Side-chain swaps in a nanobody modeled against CbiX

The target is the cobalamin biosynthesis protein CbiX from Nitrospirales, possibly a single domain of it: MKALVMIAHGSRREEANAEFIALVGQVKTAVGSKCDFVEHCFLEIASPSLAEAIEHMIENGATYISIFPYFLNSGNHVLRDLPEIADRLTRQYPDCTITLLPYFGTFKGIAELISRHIPGNT

The starting binder is a 125-residue nanobody: QVQLVESGGGSVQAGGSLRLSCAASGTISRIKQMGWFRQAPGKEREGVAALVTGDGITYYADSVKGRFTVSLDNAKNTVYLQMNSLKPEDTALYYCAANNFIIFGLPDFYYLSYWGQGTQVTVSA

Predicted complex (target, then binder):
């Protein structure tokens, strides 16, 4: 079965975490039958962690897991921390295929989306 | 543990061709992705080409598309980089790398599961 886990940084402000969780719910609806599971997780501070979410999905039968990093910029989290966690979990669960997707900030169309929200009148 | 050994580097004139090889040994059954990176003097390491071992999907940097081809020989556990129409800007130290997981597209990461030692490619005008 195929799973998507979306990961955000995590915040001490629960309202920020709730905004992300609501977005993940919208993504779950939008992806439809492309994924059997769509779950959220956090890199730090809030639960679940990436490892906890992946272990839960594997226990429920996931064999293909895509990790979507909900970050606007590449930093040590994107370039080091997520790959290290993915490598560790792949070694622990060798029958599961883990794919690290491009982070959100690399999506083509972000510049156009921003442009459409800028007032055009002088 | 996995060991990666590159070969096939050398010097060539612009417009020439070279074929790099990377032989993998050790606990290789779990390798999901293999690829080639390069680092030119004074520049950061960059991804050149990658191959997903399961389905054979390949990715290329825009600067090498149409000139470079990555391929895998499963029987020899060897990934190749065929480099055609070489340019002076292709001069770099070329690294083989492998992952136990898949990074979509060409990875731009500080961490990959395994790295080779590198092989020098020099392209003169």
């Amino acid at each position: 079965m195929k799973a998507l886990v979306m990961i955000a940084h995590g915040s001490r402000r629960e309202e920020a975490n709730a905004e992300f969780i609501a977005l993940v719910g919208q993504v779950k609806t939008a992806v439809g039958s492309k994924c059997d599971f769509v779950e959220h997780c956090f890199l730090e501070i809030a639960s679940p962690s990436l490892a906890e979410a992946i272990e839960h999905m594997i226990e429920n039968g996931a064999t293909y897991i895509s990790i979507f990093p909900y970050f606007l910029n590449s930093g040590n989290h994107v370039l080091r921390d997520l790959p290290e966690i993915a490598d560790r979990l792949t070694r622990q669960y060798p029958d599961c295929t883990i794919t690290l997707l491009p982070y959100f900030g690399t999506f083509k169309g972000i510049a156009e989306l921003i442009s459409r929200h800028i007032p055009g009148n002088t | 543990q996995v060991q990666l050994v590159e070969s096939g580097g050398g010097s060539v004139q612009a417009g020439g061709s070279l074929r790099l090889s990377c032989a993998a040994s050790g606990t290789i059954s779990r390798i999901k992705q293999m690829g080639w990176f390069r680092q030119a003097p004074g520049k950061e390491r960059e991804g050149v080409a990658a191959l997903v071992t399961g389905d054979g999907i390949t990715y290329y940097a825009d600067s090498v598309k149409g000139r470079f081809t990555v391929s895998l020989d499963n029987a020899k556990n060897t990934v190749y980089l065929q480099m055609n129409s070489l340019k002076p800007e292709d001069t770099a130290l070329y690294y083989c790398a492998a992952n136990n997981f898949i990074i979509f597209g060409l990875p731009d990461f500080y961490y990959l599961s395994y790295w080779g030692q590198g092989t020098q490619v020099t392209v003169s005008a």

The site comprises a helical face of the target (V78, L79, P83, E84, A86, D87, T90, R91), a strand (T97 to L100) and the loop residues P94, L101 and P102. Numbering is sequential along each chain, without an antibody scheme. All complexes described here are models, and every binding outcome is a prediction drawn from them rather than a measurement.

The nanobody binds mainly through CDR3. Its I102 and F104 pair backbone to backbone with the target strand, while F101 and F109 cover nonpolar patches around target P83. Binder N100, Y111 and S113 hydrogen-bond to target D87. Each mutant is compared with the current lead, initially this design.

The first mutant combines F101L and L106M in CDR3 and is predicted to bind much more weakly. Binder F101 lies against target P83, A86, D87 and I98, between helix and strand, whereas L106 makes no lasting contact. The mutant cannot be placed reliably, perhaps because leucine fills that space less well than a flat ring.

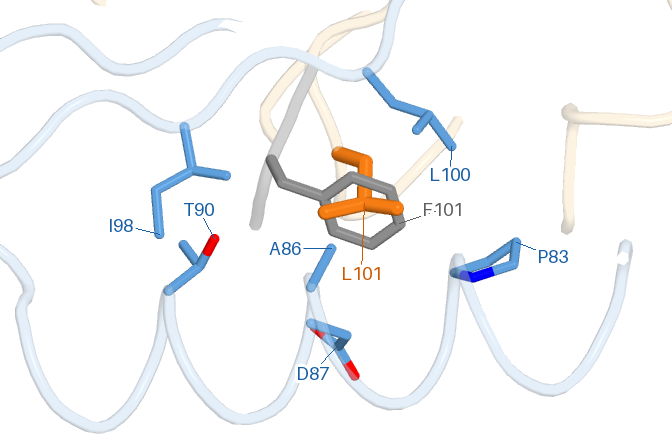
F101L beside target P83, A86, D87 and I98, with the old side chain gray, the new one orange and target residues blue. In every panel, a dashed line is a polar contact in that particular model; some don't hold up in repeat predictions, and the text doesn't count them.

I102F with F109L is predicted to be strongly deleterious. Binder I102 hydrogen-bonds through its backbone to target I98 and L100 and rests against T99, while F109 covers target V78, L79, P83 and L100. No dependable pose emerges; added bulk at the strand or lost nonpolar cover could each be responsible.

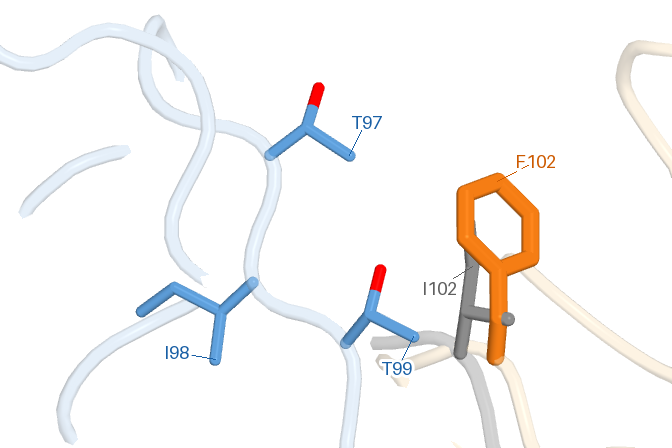
I102F beside target T97, I98 and T99.

Pairing F101M with Y110R comes out far behind in the prediction. Binder Y110 touches target L79 and shares a backbone hydrogen bond with it. Flexible side chains replace both rings, and the binding mode becomes uncertain, so neither swap can be singled out.

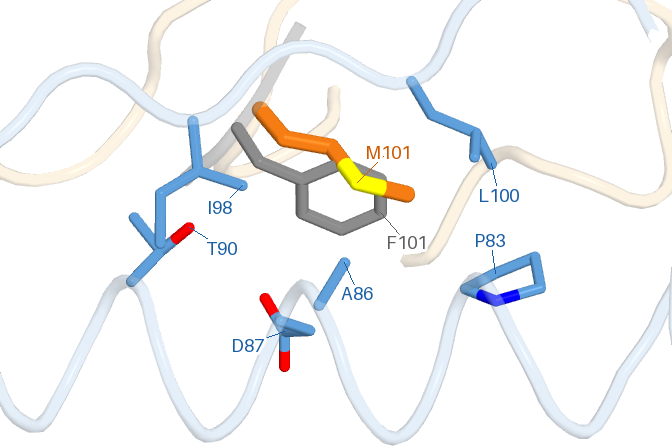
F101M among target P83, A86, D87 and I98.

With I102V and Y114F, predicted binding is weaker. Valine shortens the side chain lying against target T99, and phenylalanine lacks the hydroxyl through which binder Y114 may bond to target R91. Though conservative, the swaps leave the complex poorly defined.

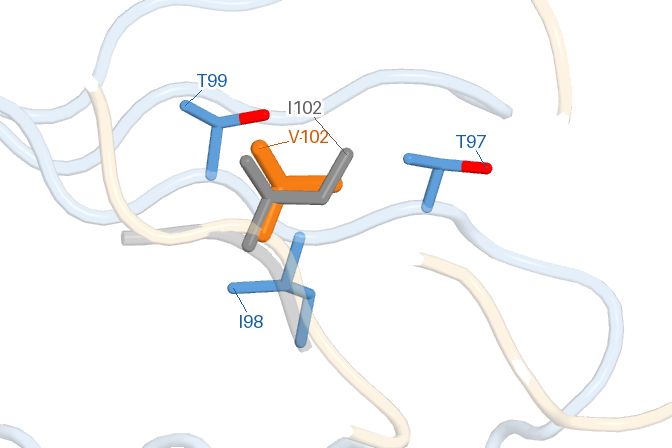
I102V next to target T97, I98 and T99.

The mutant carrying Y110N and S113K is predicted to bind far more weakly. It gives up the ring against target L79 and the serine bonded to target D87. Lysine could in principle pair with that aspartate, but no trustworthy pose is available to show it.

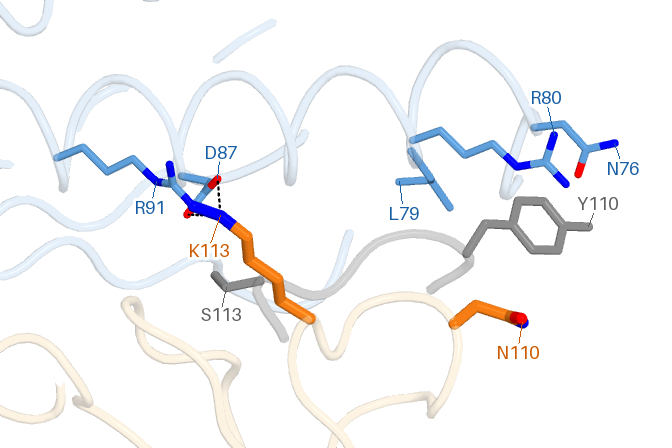
S113K and Y110N with target L79, R80, D87 and R91.

R30N in CDR1 together with S113D is predicted to be highly damaging. Binder R30 leans on target P94, and the swap at 113 puts a carboxylate where serine bonded to target D87. Charge repulsion is a plausible cause, although the mutant's placement is unresolved.

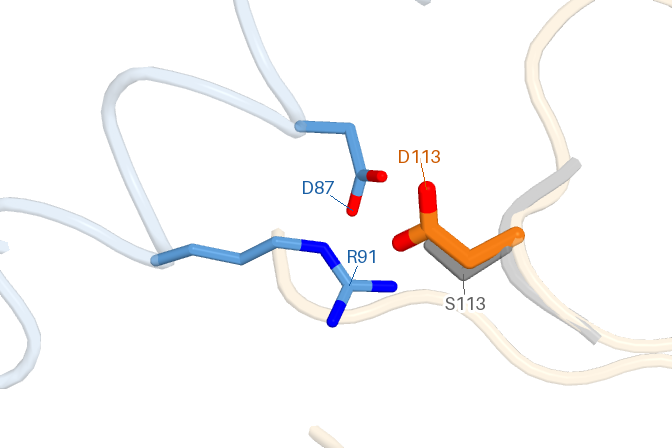
S113D, laid onto the earlier design's pose, near target D87 and R91.

N100R with F104M is predicted to be beneficial. Binder N100 bonded to target D87 and touched T90; arginine forms a salt bridge with D87 and lies against target R91, despite their like charges. M104 keeps the backbone bond to target L100 and the contact with P102, and also reaches target L101. These gains presumably outweigh the loss of the contact between F109 and target V78 and the bond between Y114 and target R91. Both swaps enter the current lead.

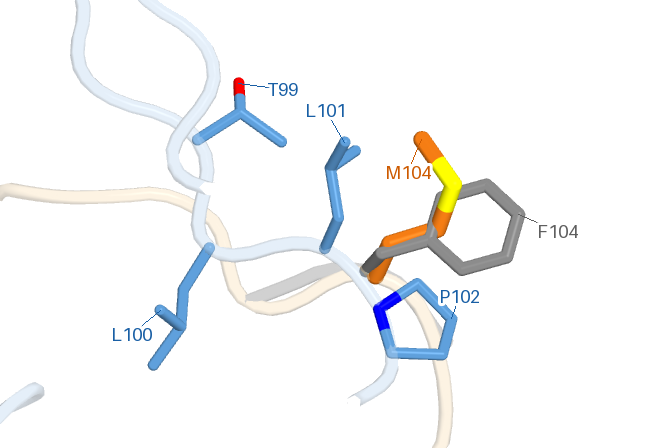
F104M alongside target T99, L100, L101 and P102.

Combining R100T, Y111M and S113R comes out ahead in the prediction. Binder T100 hydrogen-bonds to target D87 and T90, removing the positive charge beside R91, while R113 takes over the salt bridge to D87. M111 gives up tyrosine's contacts with target E84 and D87 and settles against the nonpolar L79 and P83. The new arrangement may match the helix better, though credit cannot be divided. All three swaps are carried forward.

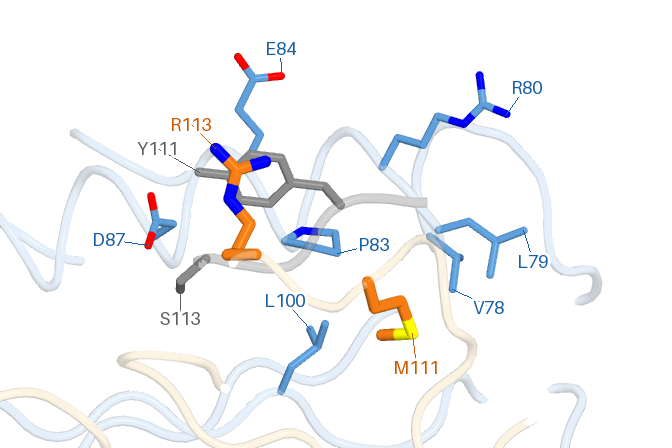
Y111M and S113R against target L79, P83, E84 and D87.

For F101E with Y110F, predicted binding is much weaker. Glutamate brings a negative charge to a largely nonpolar patch beside target D87, probably a costlier change than removing the hydroxyl of binder Y110, which now lies against target L79 and R80. The model finds no convincing pose.

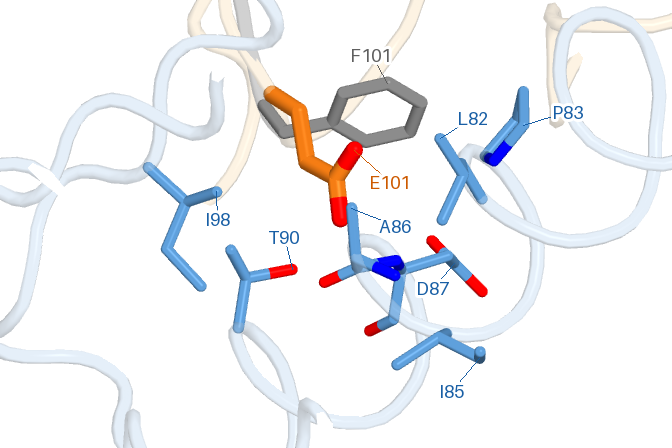
F101E, laid onto the earlier design's pose, among target P83, A86, D87 and I98.

R30H with F101K is predicted to be severely deleterious. Histidine replaces the arginine touching target P94, and lysine replaces the ring between helix and strand. The binding mode is again undetermined, which suggests that a charge complementary to target D87 may not compensate for lost nonpolar contact.

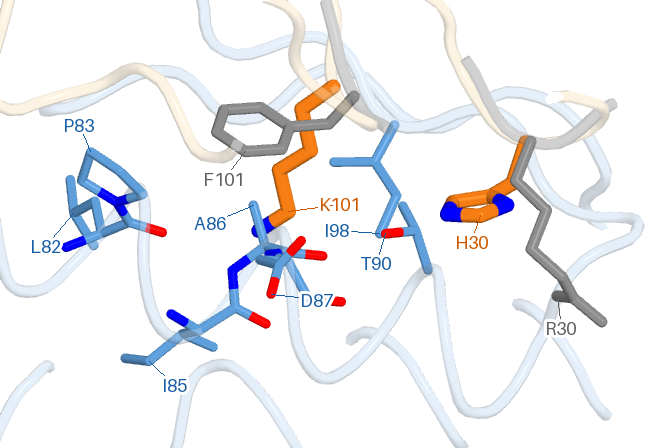
F101K and R30H, laid onto the earlier design's pose, with target P83, A86, D87 and I98.

K32H in CDR1 with M111V comes out behind in the prediction. Binder position 32 only grazes the target, at T97 before and T90 after. V111 gains a backbone bond to target L79 and a contact with R80 but no longer reaches P83. Binder D108 and Y110 also leave target L79, and T100 loses its hydrogen bond to T90, so the shorter side chain may unsettle the loop.

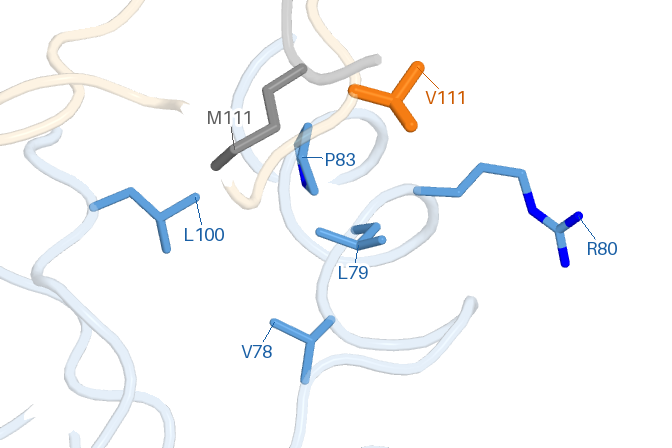
M111V near target L79, R80 and P83.

A mutant with F101T, I103L and Y110L is predicted to bind much more weakly. Binder T101 touches target A86 and bonds to T90 but abandons P83, D87 and I98. L103 makes firmer contact with target L100, and L110 stays against L79 while gaining a backbone hydrogen bond involving R80. However, I102 loses its backbone bond to target I98, and R30 shifts from P94 toward the like-charged R91. Losing the ring at 101 may loosen the strand pairing.

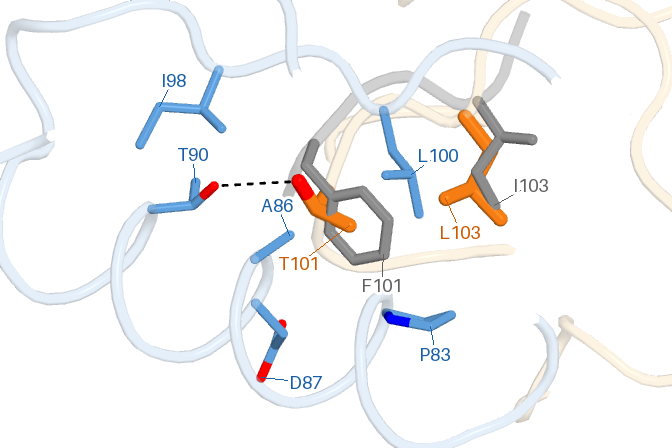
F101T and I103L with target P83, A86, T90, I98 and L100.

L106M with Y110Q is predicted to be advantageous. Binder position 106 has no persistent target contact before or after, and Q110 keeps target L79 while releasing R80. These contacts do not explain the gain, although elsewhere M104 now reaches target T99, and R113 reaches P83 and E84. Both swaps join the current lead. The presence of L106M here also makes F101L the likelier cause of the first mutant's decline.

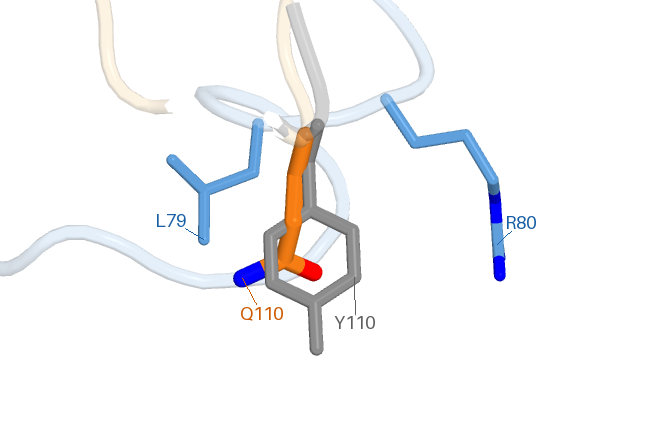
Y110Q beside target L79 and R80.

F101L with M111Y falls far behind in the prediction. The ring at 101 is removed, and tyrosine returns where methionine now spans target L79, P83 and L100. No reliable pose results. Since earlier leads accommodated Y111, suspicion rests mainly on the leucine.

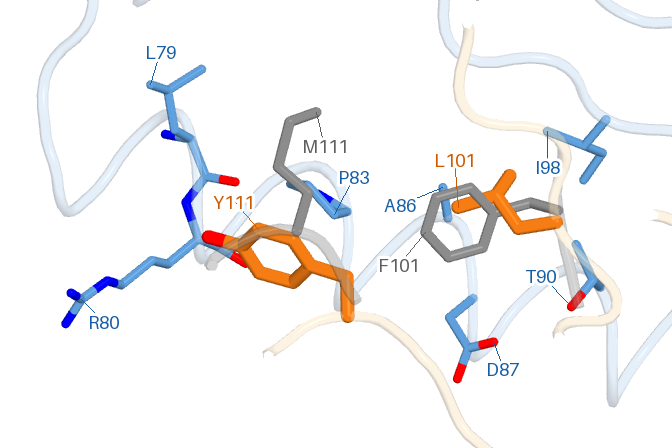
F101L and M111Y with target L79, P83, A86, D87 and I98.

Together, I28T, T100R and F101L are predicted to be strongly damaging. Binder position 28, in CDR1, has no stable contact either way. R100 forfeits threonine's bonds to target D87 and T90 and sits near R91, this time without a salt bridge. Binder L101 retains target P83, A86 and I98 but trades D87 for L100. Binder Q110, R113 and Y114 lose their respective contacts with target L79, P83 and D87. New bonds from R30 to target P94 and D95 apparently cannot offset this weaker hold on the helix.

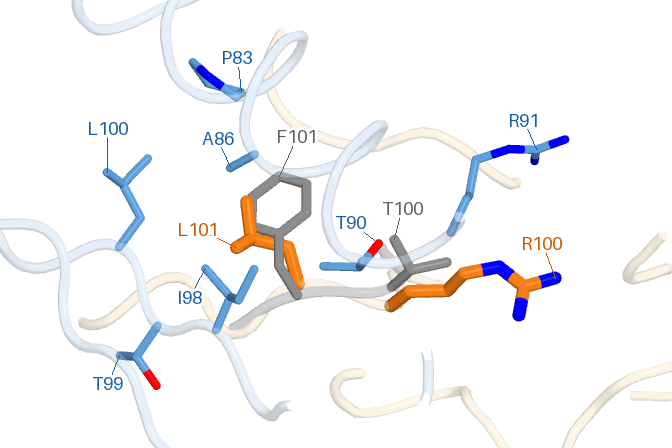
F101L and T100R among target P83, A86, T90, R91 and I98.

The best design overall carries N100T, F104M, L106M, Y110Q, Y111M and S113R. It is predicted to bind far more tightly than the start, with a confidently modeled interface.

Its sequence is: QVQLVESGGGSVQAGGSLRLSCAASGTISRIKQMGWFRQAPGKEREGVAALVTGDGITYYADSVKGRFTVSLDNAKNTVYLQMNSLKPEDTALYYCAANTFIIMGMPDFQMLRYWGQGTQVTVSA

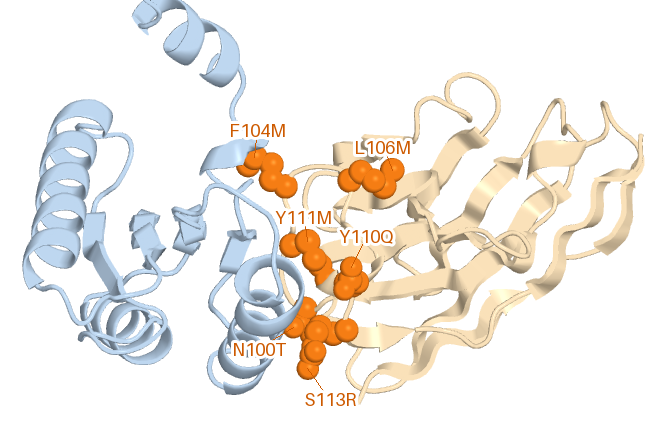
The whole final complex, with the target pale blue, the binder pale orange and side chains that differ from the start as orange spheres.

The predictions favor a CDR3 that holds helix and strand together. Binder position 101 appears to need phenylalanine against target P83, A86, D87 and I98: every mutant with leucine, methionine, threonine, glutamate or lysine there falls far behind, though each carries other swaps too. Along the target strand, the models favor backbone pairing through I102 and M104, with methionine also covering target T99, L101 and P102. Target L79, P83 and L100 suit a long nonpolar side chain such as M111, with binder D108 and Q110 adding contact at L79. Around target D87, the favored partners are the hydrogen-bonding T100 and Y114 and the long, basic R113. On the same predicted evidence, it is best to avoid acidic residues near target D87, arginine beside target R91 without a compensating salt bridge, a short side chain at binder 111, and replacement of binder F101 or I102.